Designing a minibinder against a bacterial DUF3601 domain

This site posed a mixed chemical problem. It placed exposed aromatic rings and a proline among several acidic side chains, so a binder had to cover a greasy patch without burying the nearby carboxylates unpartnered. The target was a bacterial DUF3601 domain-containing protein, and the binder was a helical miniprotein of 94 residues.

Target sequence: MAGDDPGRPAGLDDEYRHLRQGSRYRVVRAFVDYDWITHPIGEVWVFEGSHFVPYHDGLSLFVVIDGRSRQVRLQASAAEQAHIIDAFDKYLVPCDGRG

Starting binder: SVLAAIEEFEARLKQVPGMPVIENPDASPEEKIEAYEEVIEDKEELKEEVEALLEYAESIEGIDPKLVKAVKALLKRVEYHLEWARKKLAKVQQ

Computed backbone of the complex, before any changes:
Amino acid sequence: MAGDDPGRPAGLDDEYRHLRQGSRYRVVRAFVDYDWITHPIGEVWVFEGSHFVPYHDGLSLFVVIDGRSRQVRLQASAAEQAHIIDAFDKYLVPCDGRG
Amino acid sequence: SVLAAIEEFEARLKQVPGMPVIENPDASPEEKIEAYEEVIEDKEELKEEVEALLEYAESIEGIDPKLVKAVKALLKRVEYHLEWARKKLAKVQQ
Repeated sequence: MAGDDPGRPAGLDDEYRHLRQGSRYRVVRAFVDYDWITHPIGEVWVFEGSHFVPYHDGLSLFVVIDGRSRQVRLQASAAEQAHIIDAFDKYLVPCDGRG
Repeated sequence: SVLAAIEEFEARLKQVPGMPVIENPDASPEEKIEAYEEVIEDKEELKEEVEALLEYAESIEGIDPKLVKAVKALLKRVEYHLEWARKKLAKVQQ
């Protein structure tokens, strides 16, 4: 519901690394995000945009998963998320036309 | 010491000159360009200092490998900030 939704910030970046707004991607290596949510192999994202907060090295990826808008947070200063950011192309691959 | 330098550079990394202008939705494109250029210049200088620290740390026989790893991680964080700022600058200049 719109009343409690923090919303998507205006001015999201429509690209992040190999991700482009509106394109579909599949998780091929499982990971746990900063909110302790597991993203299992096979999870499909529609990428909507990204936002990086330099004050605290926070990366937010705005995606649609199973028709629901989600924010996937990764922390560049935390060891467990930094290696995901560093090798991001090993975690998410395009799935257009390949299912 | 290497550890003290890491702590100093981490504090500097979180200082983002020009950020009040960047966060102002009423700032002109020209003002935002100057702010992003200031961020880039600051982080390019920091990158050079972190690269020098890495070279120094790697030259120390017997250095704790965790310190070298921490300097490498810091360098990657500086590069993420540069990636962000350069992308934002390019977008404002379109």

All structures and changes in binding here came from a prediction model's assessment of each interface, and none were measured.

The starting binder worked mostly through helix 4. Its H81 and W84 lay against target F52 and P54, while its K76, R77, E83, K87 and K88 formed salt bridges. Outside that helix, binder V16 and M19 covered target P54 and Y55. Each round mutated the best design so far, called the template, and was compared with it.

Round 1 combined Y80E and H81G, and predicted affinity decreased sharply. Binder Y80 had rested on target A76 and I85, while H81 had hydrogen-bonded to target D57. No reliable pose remained. Glutamate brought negative charge near target D86, and glycine removed a side chain while probably loosening the helix, so either could have been responsible.

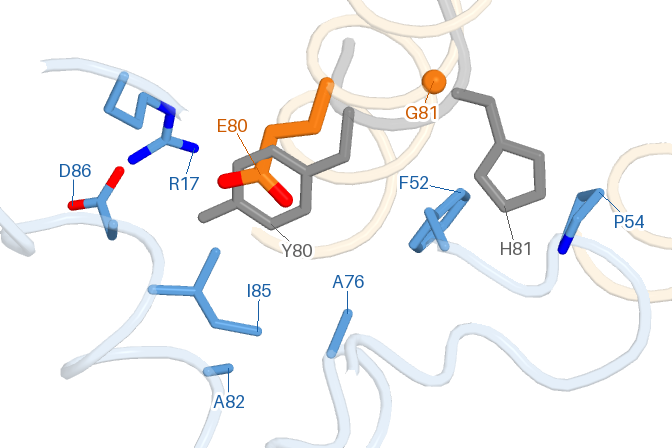
Y80E and H81G laid onto the earlier pose near target F52, P54, I85 and D86, with old side chains gray, new ones orange and target residues blue. These views use one predicted model apiece and draw its polar contacts as dashes; the description keeps to bonds found in a majority of the models.

Round 2 tried M19Q with K91A, and the predicted effect was strongly negative. Binder M19, in helix 2, had covered target P54 and Y55, whereas K91 had no steady partner. The model could no longer place the binder with confidence. A polar amide plausibly suited those rings less than methionine, although the pairing left that unproven.

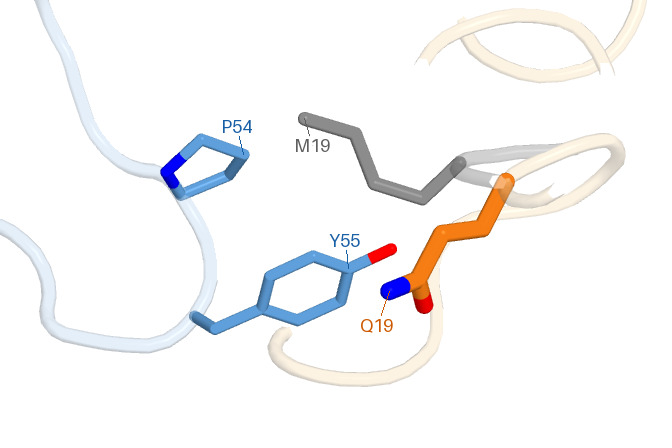
M19Q beside target P54 and Y55.

In round 3, F9L plus H81F scored below the template. Binder F9, in helix 1, had made no lasting target contact. Phenylalanine at 81 kept a ring but could not supply histidine's hydrogen bond to target D57, a possible reason the pose became uncertain.

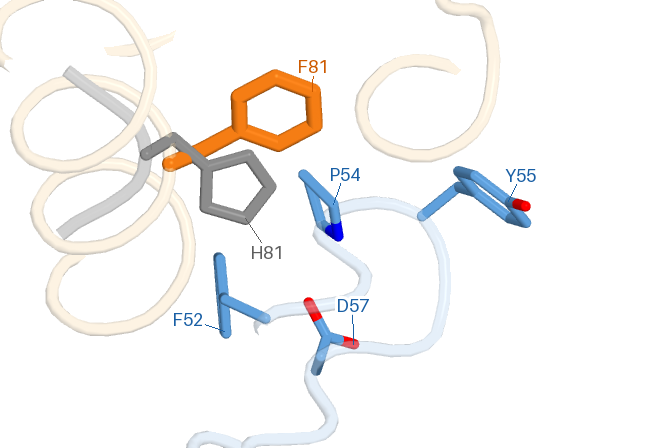
H81F with target F52, P54, Y55 and D57.

Round 4 brought E10K and K87R, and the modelled interface improved. Binder position 10 stayed clear of the target. Arginine at 87 kept the salt bridge to target D13, trading lysine's packing there and its hydrogen bond to the E15 backbone for contact with target Y16. The broad guanidinium may have fitted better, though E10K also made the binder less negative opposite an acidic site. Both mutations entered the template.

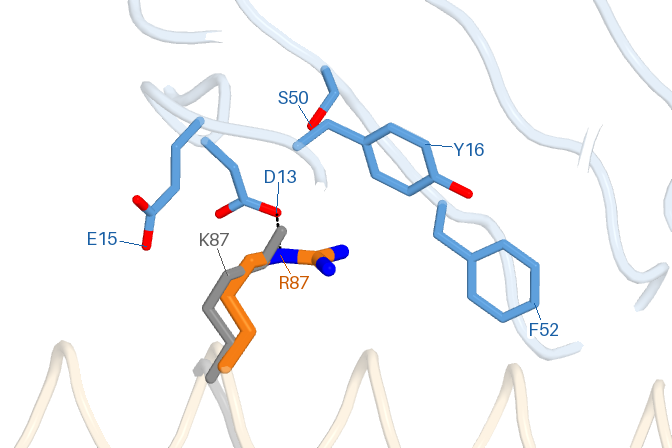
K87R among target D13, E15 and Y16.

Round 5 paired H81F with the reversion R87K, which was predicted to be very harmful. The docking became unreliable, with the bond from binder H81 to target D57 removed and the arginine beside target Y16 gone. Since lysine at 87 had supported a pose in the starting design, H81F was the likelier culprit.

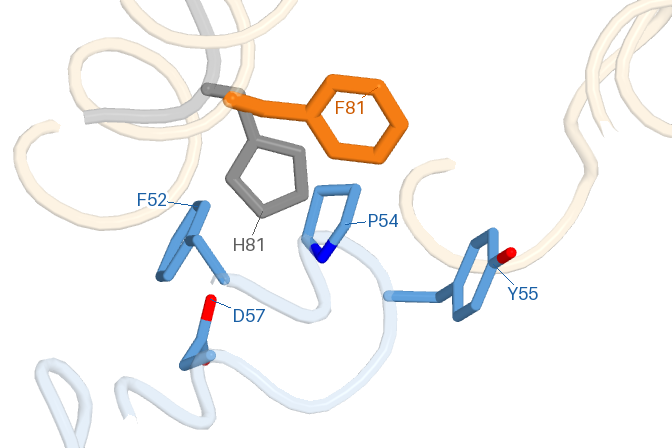
H81F near target F52, P54 and D57.

With K43R and Q93K in round 6, predicted affinity increased. Neither binder position, in helices 3 and 4 respectively, held a target contact before or after. Elsewhere, binder Y80 gained packing on target F52 and a hydrogen bond to D86, binder R87 settled against target D13, and binder K76 lost its packing on target D86. The contacts did not explain how the mutations caused this. Both were carried forward.

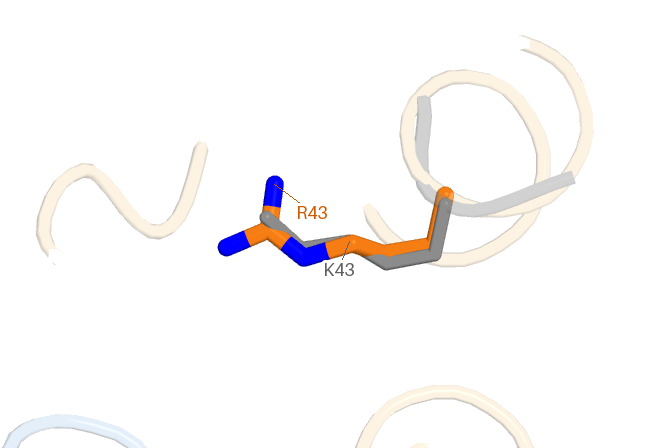
K43R, with no target residue close enough to draw.

Round 7 introduced K14E and K91R, and the variant scored far below the template. Binder K14 had only grazed target Y55, but K91 by now formed a salt bridge with target D14. No dependable pose emerged. Reversing a charge near an acidic surface may have hurt, as may the change of shape at 91.

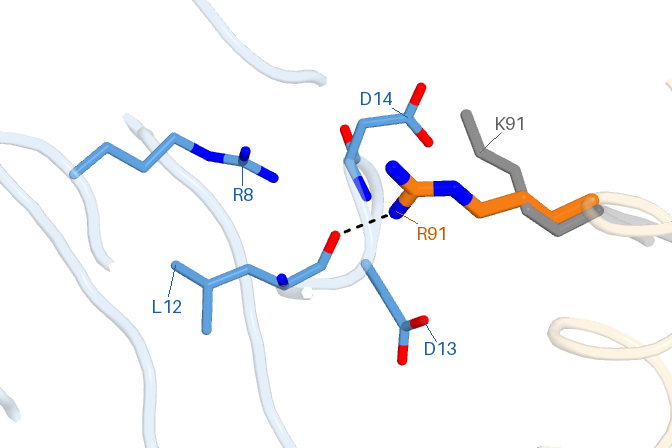
K91R near target R8, L12, D13 and D14.

Round 8 tested R77Q alone, and the predicted effect was negative. Binder R77 had formed a salt bridge with target D57 and leaned on target S77. Glutamine still hydrogen-bonded to D57 but lost the charge pairing and the packing, suggesting that a neutral donor was only a partial substitute.

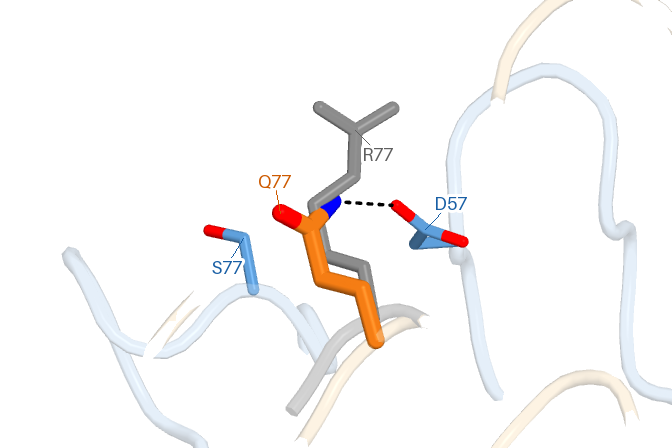
R77Q beside target D57 and S77.

In round 9, K76Q and K91R made the modelled interface deteriorate badly. At binder position 76, the salt bridge to target D86 became a hydrogen bond, while arginine at 91 paired with target D13 instead of D14. Binder V16 also left target Y55, and M19 gained contact with target P54. Because binder R87 and K88 already served D13, the switch may have abandoned D14 for little return, though neither mutation was isolated.

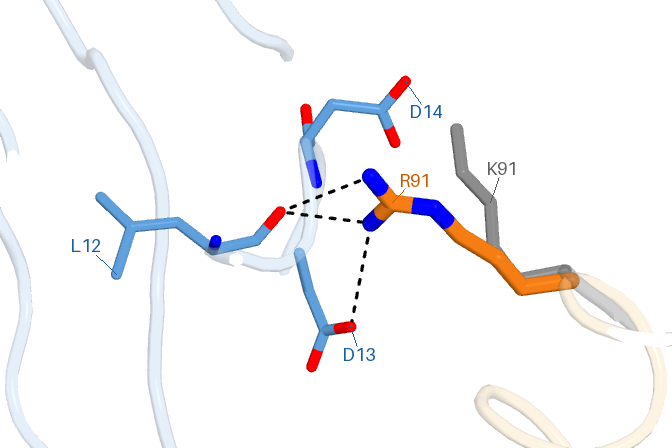
K91R with target L12, D13 and D14.

For round 10, the lone mutation R77H was predicted to be severely harmful. The binder, previously salt-bridged to target D57 through this position, had no convincing placement. Histidine is shorter than arginine and mostly neutral, and its rigid ring probably could not mimic even the bond that glutamine had managed.

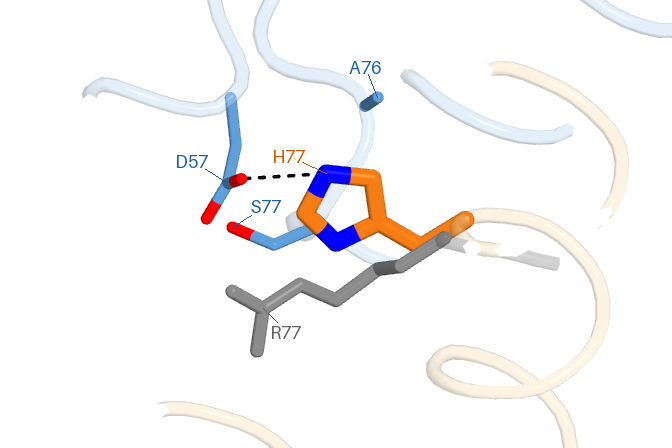
R77H near target D57, A76 and S77.

Round 11 joined H81F to W84Y, and predicted affinity decreased steeply. Both binder residues had pressed on target F52 and P54, with H81 hydrogen-bonding to D57 and, in this template, the P54 backbone. The pose became indeterminate. Tyrosine offered less surface than tryptophan, but with H81F present, its own effect could not be judged.

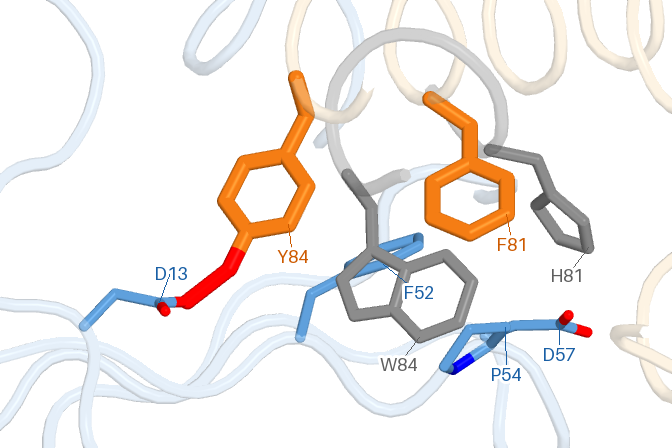
H81F and W84Y with target D13, F52, P54 and D57.

The pair in round 12, L13R and E23F, scored far below the template. Binder L13 had just brushed target P54, and binder E23 had lain at the edge of target Y55. Such faint contacts did not explain why the model lost the pose, although arginine in place of leucine might have disturbed the binder's own packing.

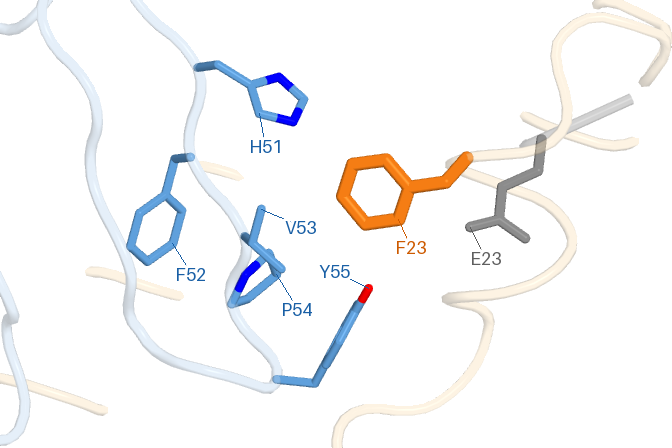
E23F near target residues H51 through Y55.

Round 13 made only M19E, with a strongly negative predicted effect. Binder M19 had rested against target Y55, and with glutamate no trustworthy pose was found. Together with the earlier glutamine variant, this suggested that the tyrosine ring favored a nonpolar neighbor.

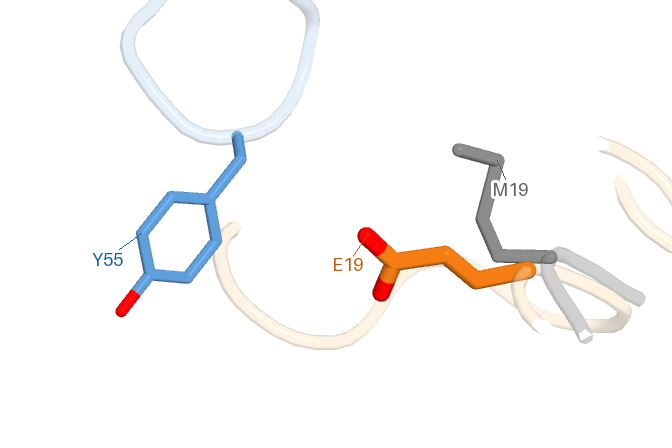
M19E beside target Y55.

In round 14, M19E came with H81L, and the modelled interface deteriorated greatly. The binder lost its methionine against target Y55 and its histidine bonds to target P54 and D57, and its placement was unresolved. Leucine could not replace those bonds, but M19E alone had already been enough for such a result.

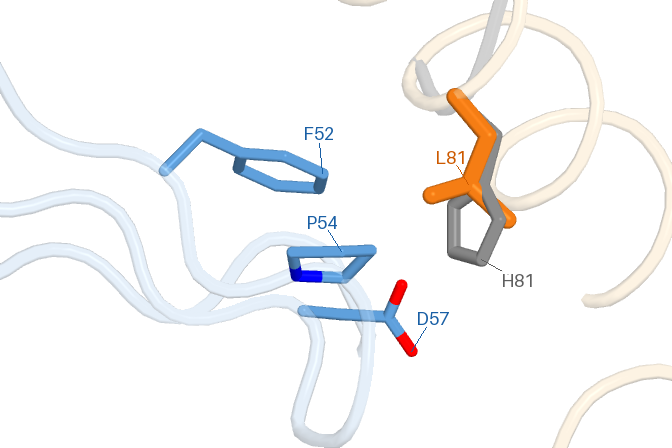
H81L laid onto the earlier pose near target F52, P54 and D57.

Round 15 combined L13I and R77H, and predicted affinity decreased heavily. Binder L13 had been marginal to target P54, whereas R77 had held target D57. Again the pose was unreliable. Since R77H had done this by itself, the round revealed little about isoleucine at 13.

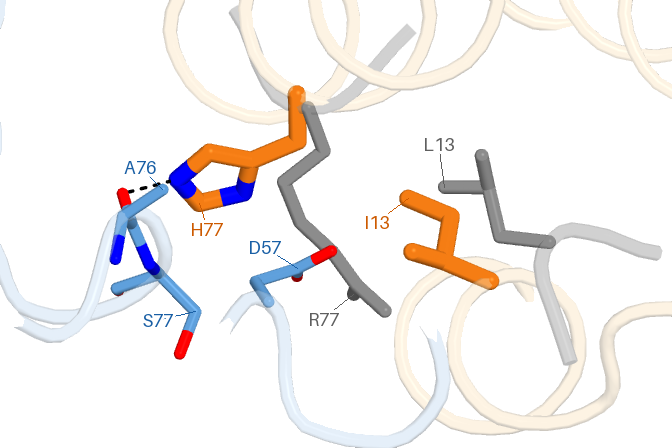
R77H and L13I, with target D57, A76 and S77 drawn.

Round 16 tried Y80K by itself, and it was predicted to be helpful. Lysine kept the tyrosine's packing on target A76 and I85, gave up F52, and turned the hydrogen bond with target D86 into a salt bridge. Binder K76 shifted from bridging D86 to packing against it. Lysine's hydrocarbon stem and charged tip apparently suited this spot enough to outweigh the nearby like charge of target R17. Y80K joined the template.

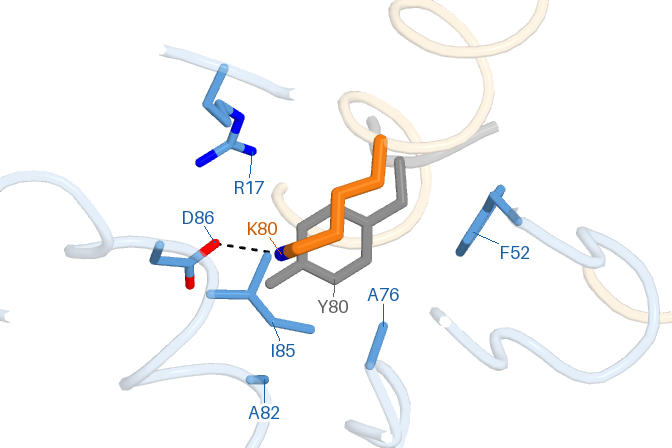
Y80K among target R17, F52, A76, I85 and D86.

Round 17 put L13W together with K80Q, and the result scored far below the template. Binder L13 had lightly touched target P54 and Y55, and K80 had bridged to target D86. The model found no firm pose. Glutamine removed that charge pair and tryptophan may have crowded its surroundings, but their effects could not be separated.

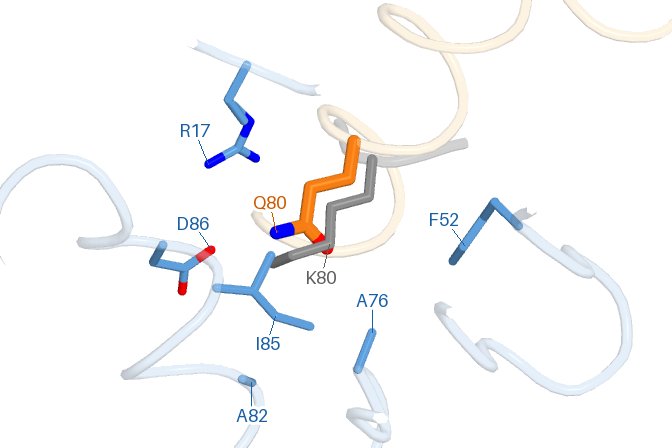
K80Q laid onto the earlier pose near target R17, A76, I85 and D86.

The best design was the round 16 variant, carrying E10K, K43R, Y80K, K87R and Q93K. It scored far above the starting binder and had a confidently predicted interface.

Final binder: SVLAAIEEFKARLKQVPGMPVIENPDASPEEKIEAYEEVIEDREELKEEVEALLEYAESIEGIDPKLVKAVKALLKRVEKHLEWARRKLAKVKQ

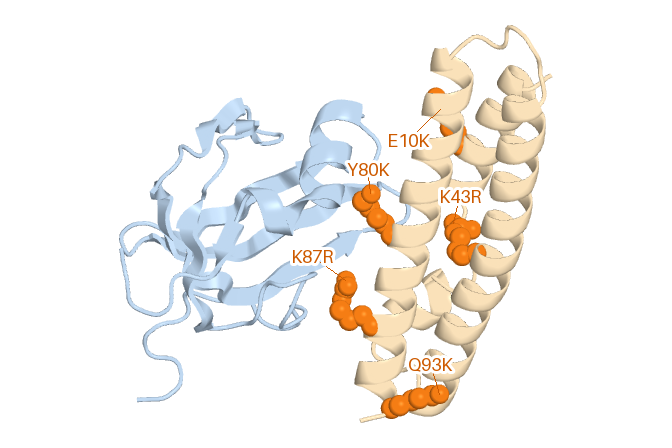
The final complex, with the target pale blue, the binder pale orange and side chains that differ from the start as orange spheres.

For this target, the predictions favored a helix with a ring-rich center and long, positive side chains around it. At the center, binder H81 and W84 covered target F52 and P54, with histidine also bonding to D57. Alongside, binder V16 and M19 gave target Y55 nonpolar company, and binder E23 hydrogen-bonded to it. Around them, binder R77 paired with target D57, K80 with D86, R87 and K88 with D13, and K91 with D14, while binder E83 answered target R17. Single mutations most directly supported arginine at 77, lysine at 80 and methionine at 19.

The predictions argued against polar or acidic residues at binder position 19 and against shorter, neutral ones at 77. Every variant that replaced H81 or put arginine at 91 also lost ground, though always alongside another mutation. Added positive charge accompanied each predicted gain, but placement seemed to matter too, since the favored charges at the interface each reached a particular target carboxylate.